The binder covers a stretch of β-strands and neighbouring loops on a pyridoxamine 5'-phosphate oxidase family protein from Streptomyces. This surface mixes nonpolar side chains with polar and charged ones, and the binder meets it mainly with its second and third helices.

Target sequence: MPTDERLAVDLLARTDHGRVATTMGALPFLAPARHIVADERLLLRMPRSHGHHHACVDRVVAYGADNLDSAGPDDDLWSVQVVGTCESHEPTAEQVERFGPTRDAMVYLRIEPRLSTVHTTDGGLERHFGPTL

Starting binder sequence: SKEEEIELKKEIEKAIKELKELANKSKKPFVIKQYEEFKKKYEEDPEPEKLEAYLAMSIQLIYKFKQL

Modelled complex:
């Protein structure tokens, strides 16, 4: 039976964008990002000019992705969150290539997962990942 | 610190109240399920080292629930 951590990694590996959330004192903060999974760590990319990374570095963050906006009426719904400490990351050339092309200067972040949650419709694990039992 | 712990719990509990209202308003079983599971997880294991995580998770859920 897959753990939430394993399932979260697999769902995030199939997708390429989401949102990072943190707090700035008591104020909520949330920003869009692109992501890849490397070595079971979550890597993020966002435009340097937006400055959103300043709210994330050295903080506990929650990164979320889902198909709630894109799912059709017969699709299983899923939602994933990965929580961990966020740090600045120096990407390898391979990682930059995996993120894909960009016209802007980018900054990269890394999340070490400490807690992962996954929600799916009943039976959705098998439909998304096939019979793994 | 103890003061930070108390403040974080207050903020999480405020977020849970907002999530309840949003989830019930959505009338979507999947959204209600997410709320109930988040609330249960927090109430069963509110360890101090997890409080920042719960608050960050609640921010994500509030954002998504408001879109629905």
């Amino acid at each position: 039976m897959p753990t939430d951590e394993r399932l979260a990694v697999d769902l995030l590996a199939r997708t390429d964008h989401g949102r990072v959330a943190t707090t700035m004192g008591a104020l909520p903060f949330l920003a869009p990002a692109r992501h890849i999974v490397a070595d079971e760590r979550l890597l993020l990319r966002m435009p340097r000019s937006h400055g959103h990374h300043h709210a994330c570095v050295d903080r506990v963050v929650a990164y979320g992705a889902d198909n709630l906006d894109s799912a059709g009426p017969d699709d299983d719904l899923w939602s994933v969150q990965v929580v961990g400490t966020c740090e600045s990351h120096e990407p390898t050339a391979e990682q930059v290539e995996r993120f894909g092309p960009t016209r802007d200067a980018m900054v990269y972040l890394r999340i070490e997962p400490r807690l992962s949650t996954v929600h799916t419709t009943d039976g959705g694990l098998e439909r998304h990942f096939g019979p793994t039992l | 610190s103890k003061e930070e712990e108390i403040e974080l719990k207050k903020e999480i509990e405020k977020a849970i109240k907002e999530l309840k209202e949003l989830a019930n308003k959505s009338k979507k079983p999947f959204v209600i399920k997410q709320y109930e599971e988040f609330k249960k997880k927090y109430e069963e294991d509110p360890e101090p080292e997890k409080l920042e995580a719960y608050l960050a998770m609640s921010i994500q859920l509030i954002y998504k629930f408001k879109q629905l």

All structures and outcomes are computed rather than measured, with each effect judged by comparing predicted interfaces. Every round edits the binder, beginning from the current lead, which at first is the starting design.

## Round 1: positions 57, 63 and 64

Leucine goes in place of Met57, valine in place of Tyr63 and isoleucine in place of Lys64, all on the third helix. Met57 rests on target Gln81, Val83 and Thr117, Tyr63 lies against target Arg19 and Leu30, and Lys64 forms salt bridges with target Asp66 and Asp69.

Predicted affinity is far lower, and the model cannot place the variant reliably. Losing both an aromatic ring and the charge pairing could explain this, though the edits cannot be separated.

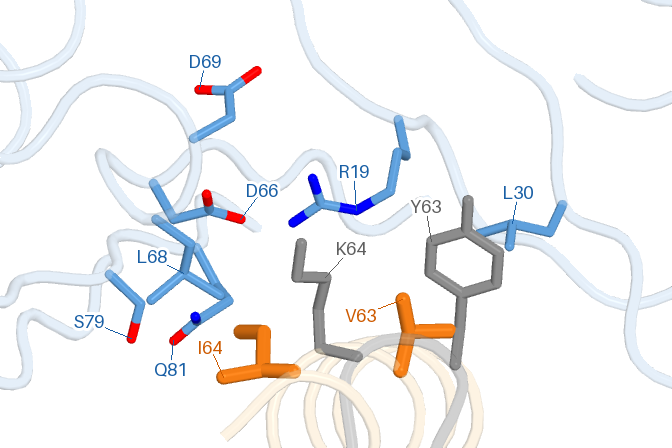
Isoleucine in place of Lys64 and valine in place of Tyr63 near target Arg19, Leu30, Asp66 and Asp69, with old side chains gray, new ones orange and target residues blue. In every panel, a dashed line is a polar contact in that particular model; the description keeps to bonds found in a majority of the models.

## Round 2: positions 37 and 57

This round puts methionine in place of Glu37, a second-helix residue hydrogen-bonded to target His119, and lysine in place of Met57, which lies over target Val83.

The pair is computed to be highly unfavorable, with no dependable binding mode. Methionine cannot reproduce the hydrogen bond, and lysine may bring a charge into a partly nonpolar site.

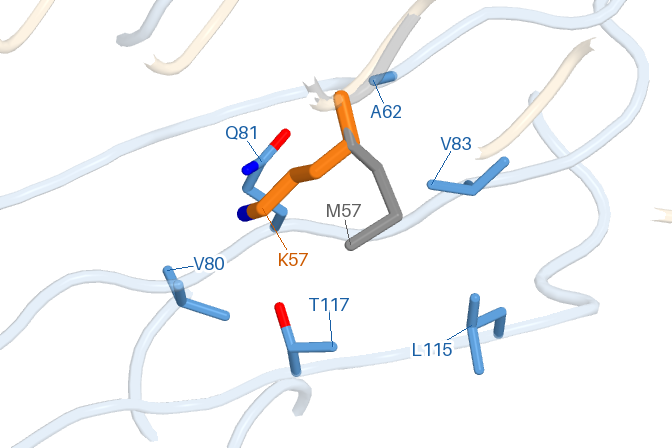
Lysine in place of Met57, overlaid on the lead's pose near target Gln81, Val83 and Thr117.

## Round 3: positions 53, 59 and 60

The edits are leucine in place of Ala53, lysine in place of Ile59 and glutamate in place of Gln60. Ala53 touches target Val83, and Ile59 meets target Ala21, Pro28 and Leu30. Gln60 hydrogen-bonds to the target backbone at Arg19 and Ala62.

Together they are expected to hurt badly, and the pose becomes uncertain. Lysine is probably ill suited to nonpolar neighbours, while glutamate lacks glutamine's hydrogen-bond donor.

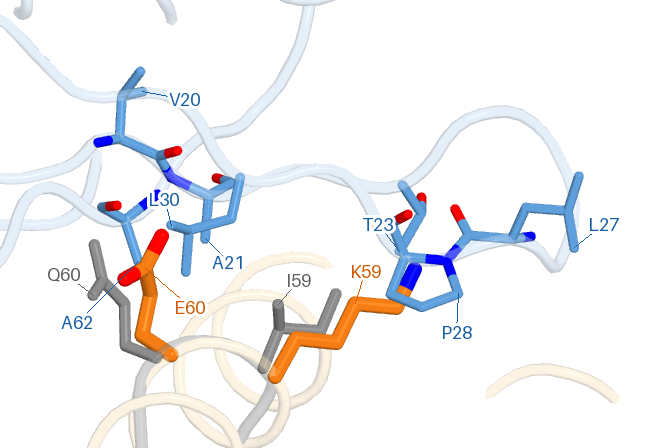
Glutamate in place of Gln60 and lysine in place of Ile59, overlaid on the lead's pose near target Ala21, Pro28, Leu30 and Ala62.

## Round 4: positions 52 and 59

Tyrosine goes in place of Glu52, which leans on target Val60, and alanine in place of Ile59, beside target Ala21, Pro28 and Leu30.

By the model, this variant is much less likely to bind, and its placement is unresolved. Alanine may leave a gap, or the tyrosine ring may fit poorly.

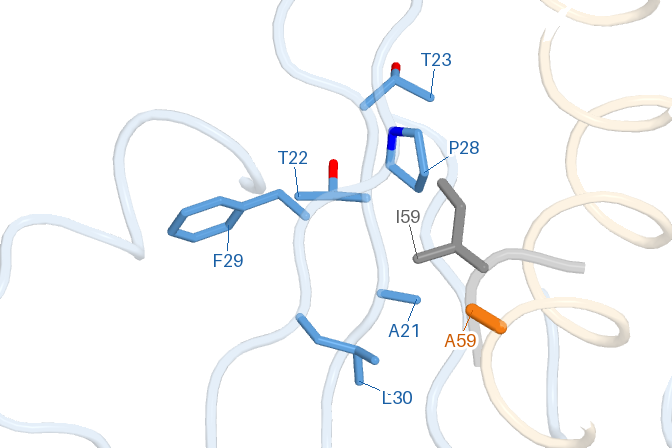
Alanine in place of Ile59, with target Ala21, Pro28 and Leu30.

## Round 5: position 56

The only edit is glutamate in place of Ala56, whose methyl group sits against target Ala62.

It is predicted to be severely damaging, leaving no trustworthy pose. The helix probably runs too close to the target here to admit a longer, charged side chain.

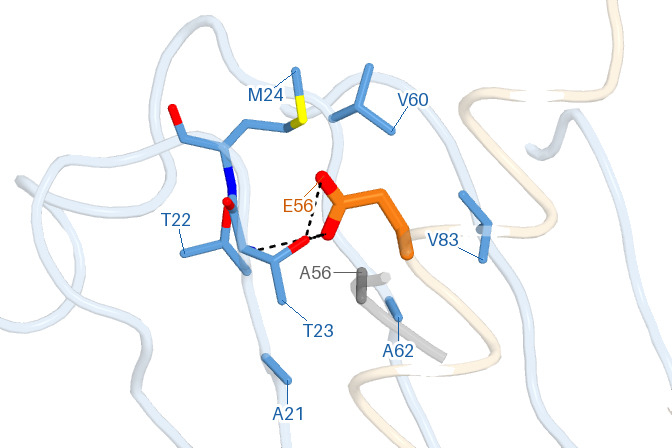
Glutamate in place of Ala56, with target Ala21, Val60, Ala62 and Val83.

## Round 6: position 37

Arginine goes in place of Glu37, the hydrogen-bond partner of target His119.

Predicted affinity falls steeply, and no convincing complex emerges. Arginine is longer, oppositely charged and a donor rather than an acceptor, so the histidine may need an acceptor of modest size.

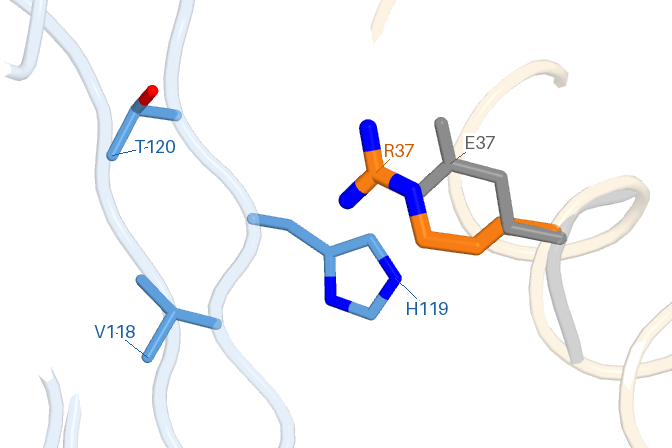
Arginine in place of Glu37, overlaid on the lead's pose beside target His119.

## Round 7: position 34

This round puts methionine in place of Gln34, a second-helix residue that hydrogen-bonds to target Ser79 and touches His119.

The edit is predicted to be strongly advantageous, and the variant becomes the current lead. Met34 lies against both former partners and also reaches target Leu68, suggesting that nonpolar packing is worth more here than the hydrogen bond. Elsewhere, binder Lys41 gains a salt bridge to target Asp4, and binder Tyr54 meets target Leu115.

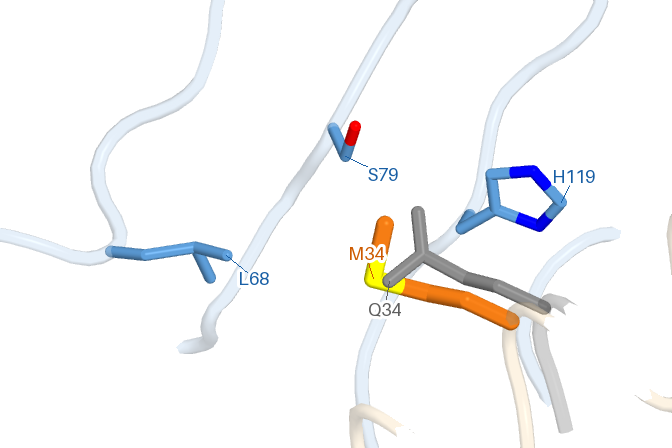
Methionine in place of Gln34, with target Leu68, Ser79 and His119.

## Round 8: positions 30, 52 and 59

Valine goes in place of Phe30, tryptophan in place of Glu52 and threonine in place of Ile59. Phe30, on the second helix, spans target Leu68, Leu77, Trp78 and His119 through Thr121. Glu52 touches target Val60, and Ile59 now meets target Ala21, Thr23 and Pro28.

The set is computed to be very unfavorable, and the model finds no settled pose. As in round 4, a ring at 52 accompanies a smaller residue at 59; either, or the valine, could be responsible.

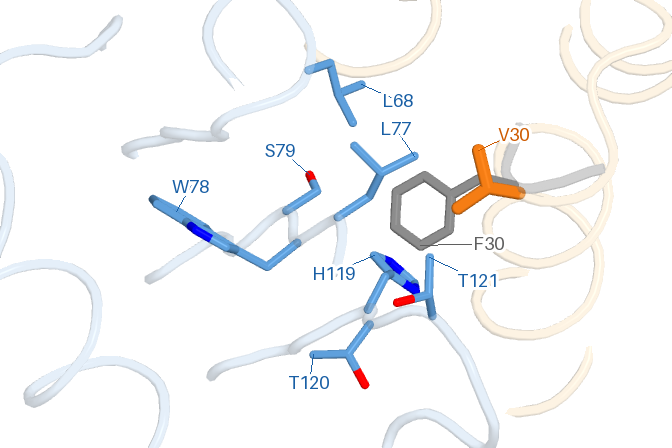
Valine in place of Phe30, overlaid on the lead's pose near target Leu68, Leu77, Trp78 and Thr120.

## Round 9: positions 30 and 55

Here alanine goes in place of Phe30, with its broad contact around target Leu68 and Leu77, and isoleucine in place of Leu55, which touches target Thr23.

Predicted affinity is much lower. Ala30 only grazes target Thr121 and Leu125, and Ile55 hardly reaches target Thr23. Binder Lys33 also loses its hydrogen bond to the backbone of target Thr120. Removing the ring probably leaves the second helix poorly seated.

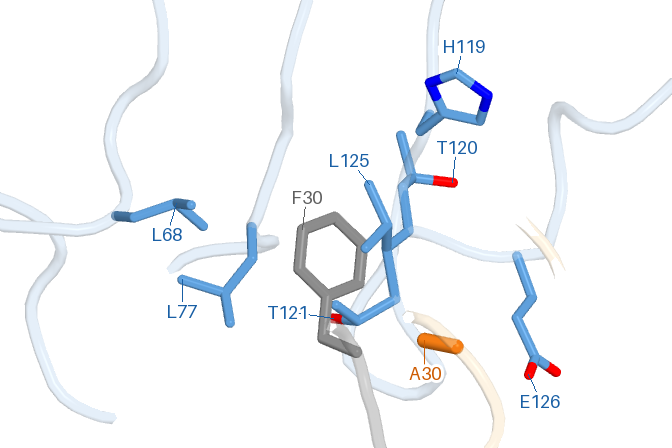
Alanine in place of Phe30, with target Leu68, Leu77, Thr121 and Leu125.

## Round 10: positions 30 and 57

Isoleucine goes in place of both Phe30 and Met57. Phe30 covers the patch around target Leu68 and Leu77, while Met57 stretches across target Gln81, Val83 and Leu115 through Thr117.

The pair is expected to help and is carried forward. Ile30 keeps target Leu68, Leu77, Thr120 and Thr121, and Ile57 keeps target Gln81 and Val83. Both touch less than before, so the contacts do not explain the gain, but position 30 evidently need not be aromatic.

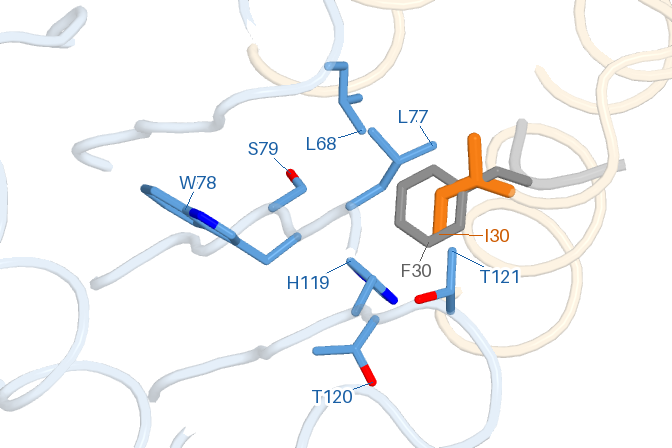
Isoleucine in place of Phe30, with target Leu68, Leu77, Thr120 and Thr121.

## Round 11: position 60

The edit is tyrosine in place of Gln60, which hydrogen-bonds to target Arg19 and Ala62 and touches Ala21.

It is predicted to be tolerated, with essentially no change, so the current lead stands. The ring lies against target Arg19, Ala21, Leu30, Gly64 and Gln81. Broader packing seems to offset the lost hydrogen bonds.

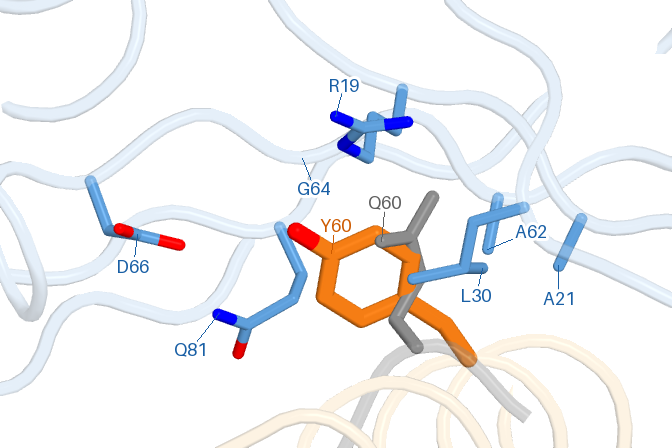
Tyrosine in place of Gln60, with target Arg19, Ala21, Leu30, Gly64 and Gln81.

## Round 12: positions 53, 60 and 64

This round combines leucine in place of Ala53, tyrosine in place of Gln60 and arginine in place of Lys64. Ala53 touches target Val83, Gln60 hydrogen-bonds to target Arg19 and Ala62, and Lys64 pairs with target Asp66 and Asp69.

Predicted affinity is higher, and all three edits enter the current lead. Leu53 extends to target Arg114 and Leu115, and Tyr60 sits as in round 11. Arg64 keeps the salt bridges and adds packing against target Leu30 and Arg19, despite the latter's like charge. Since tyrosine alone is neutral, the gain probably involves leucine, arginine or the combination.

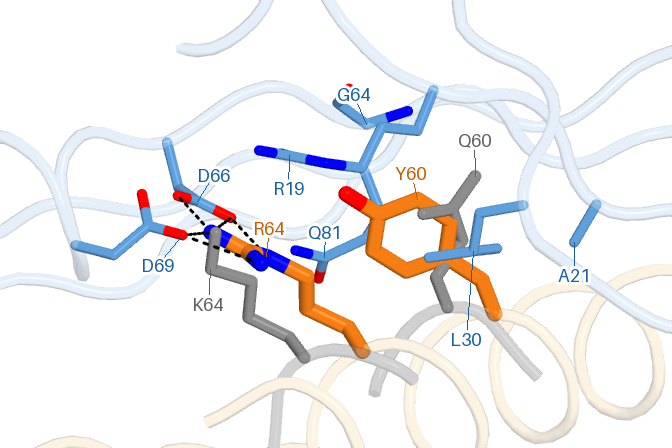
Tyrosine in place of Gln60 and arginine in place of Lys64, with target Arg19, Leu30, Asp66 and Asp69.

## Round 13: position 61

Glycine goes in place of Leu61, a third-helix residue touching target Gln81.

This single edit is expected to hurt greatly. Gly61 makes no lasting contact, and binder Lys33 loses its salt bridge to target Asp122. Glycine favors helices poorly, so the cost may come from the binder's own structure as well as lost packing.

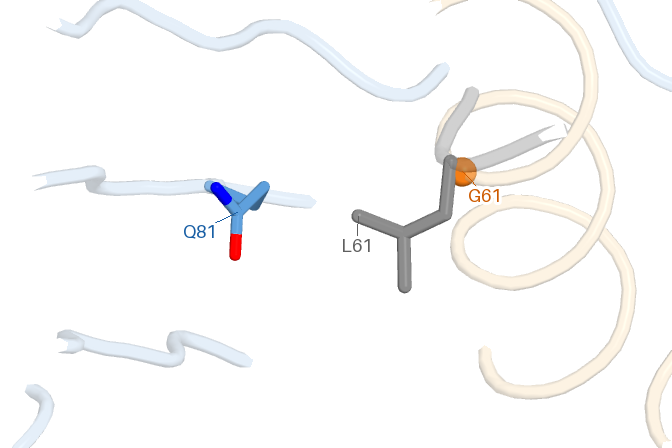
Glycine in place of Leu61, with target Gln81.

## Round 14: positions 59 and 60

The edits are glutamate in place of Ile59, now touching target Thr23, and histidine in place of Tyr60, which spreads over target Arg19, Ala21, Leu30, Gly64 and Gln81.

The model makes binding far less likely and offers no reliable pose. Both replacements are more polar and may pay a price for shedding water at the interface.

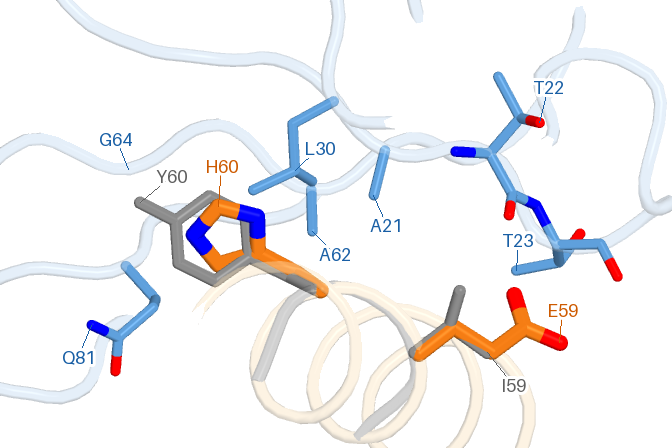
Histidine in place of Tyr60 and glutamate in place of Ile59, overlaid on the lead's pose near target Ala21, Thr23, Leu30 and Gln81.

## Round 15: positions 28, 56 and 64

Asparagine goes in place of Lys28, leucine in place of Ala56 and isoleucine in place of Arg64. Lys28 is a loop residue with no stable target contact, Ala56 skims the target around Val60 and Ala62, and Arg64 pairs with target Asp66 and Asp69.

The combination is predicted to be very damaging. Asn28 remains uninvolved, Leu56 presses on target Thr22, Val60 and Val61, and Ile64 forms no salt bridges. Binder Glu52 and Ile59 lose their packing, suggesting that leucine may wedge the helix away, though the lost charge could matter as much.

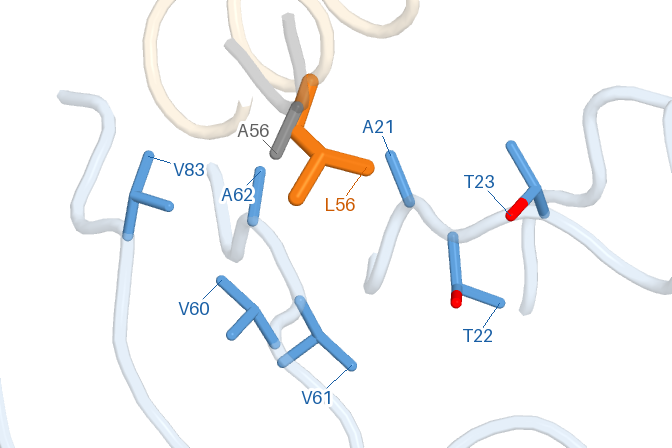
Leucine in place of Ala56, with target Thr22, Val60, Val61 and Ala62.

## Round 16: positions 53, 55 and 57

Valine goes in place of both Leu53 and Ile57, and methionine in place of Leu55. Leu53 and Ile57 share target Val83 and Leu115, with Leu53 also reaching target Arg114, while Leu55 just brushes target Thr23.

The result is computed to be unfavorable. Val53 keeps the same partners, but Val57 loses target Leu115 and Met55 has no persistent contact. The shorter side chains probably fill this patch less well.

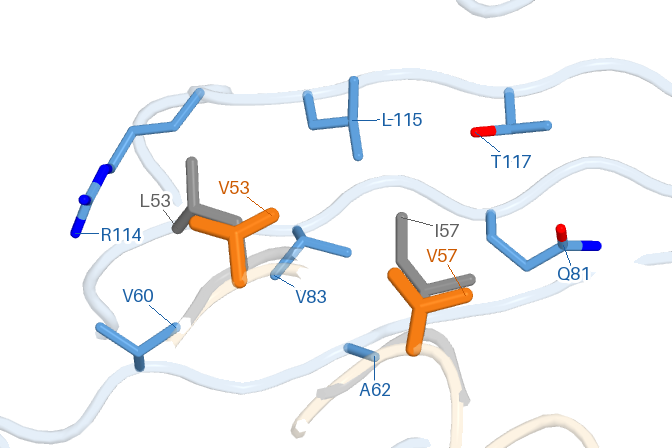
Valine in place of Leu53 and Ile57, with target Val83, Arg114 and Leu115.

## Round 17: positions 37, 53 and 61

This round puts glutamine in place of Glu37, glutamate in place of Leu53 and isoleucine in place of Leu61. Glu37 hydrogen-bonds to target His119, Leu53 covers target Val83, Arg114 and Leu115, and Leu61 touches target Gln81.

Predicted affinity is lower. Gln37 and Ile61 preserve their contacts, and Glu53 even gains a salt bridge to target Arg114. That bridge may not repay placing a charge against target Val83 and Leu115, although no edit is isolated.

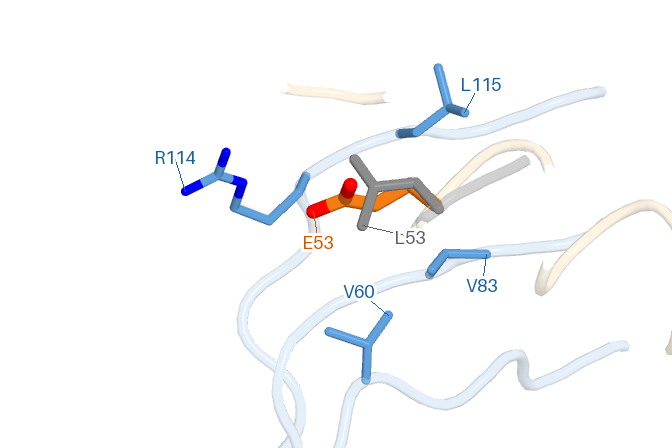
Glutamate in place of Leu53, with target Val60, Val83, Arg114 and Leu115.

## What the target favors

The best design overall comes from round 12 and carries Ile30, Met34, Leu53, Ile57, Tyr60 and Arg64. Its predicted affinity is far higher than the starting design's, and its interface is modelled with confidence.

Final binder sequence: SKEEEIELKKEIEKAIKELKELANKSKKPIVIKMYEEFKKKYEEDPEPEKLELYLAISIYLIYRFKQL

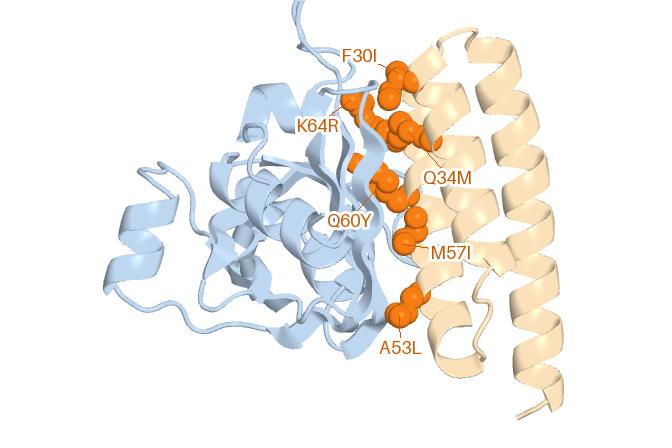
The final complex, with the target pale blue, the binder pale orange and side chains that differ from the start as orange spheres.

On the binder's second helix, the predictions favor methionine at 34 and a sizeable nonpolar residue at 30, both against target Leu68. Position 37 appears to need a hydrogen-bond acceptor for target His119, while Lys33 and Lys41 pair with target Asp122 and Asp4.

On the third helix, they favor leucine at 53 and isoleucine at 57 over target Val83 and Leu115, a small residue at 56, isoleucine at 59 and leucine at 61. Position 60 accepts glutamine or tyrosine, Tyr63 covers target Pro28 through Leu30, and a positive charge at 64 meets target Asp66 and Asp69.

The clearest things to avoid, each computed in isolation, are arginine at 37, glutamate at 56 and glycine at 61. Evidence from combined edits, which is less certain, also argues against shrinking 30 or 59, placing a ring at 52, putting charge at 53, 57 or 59, and removing it from 64.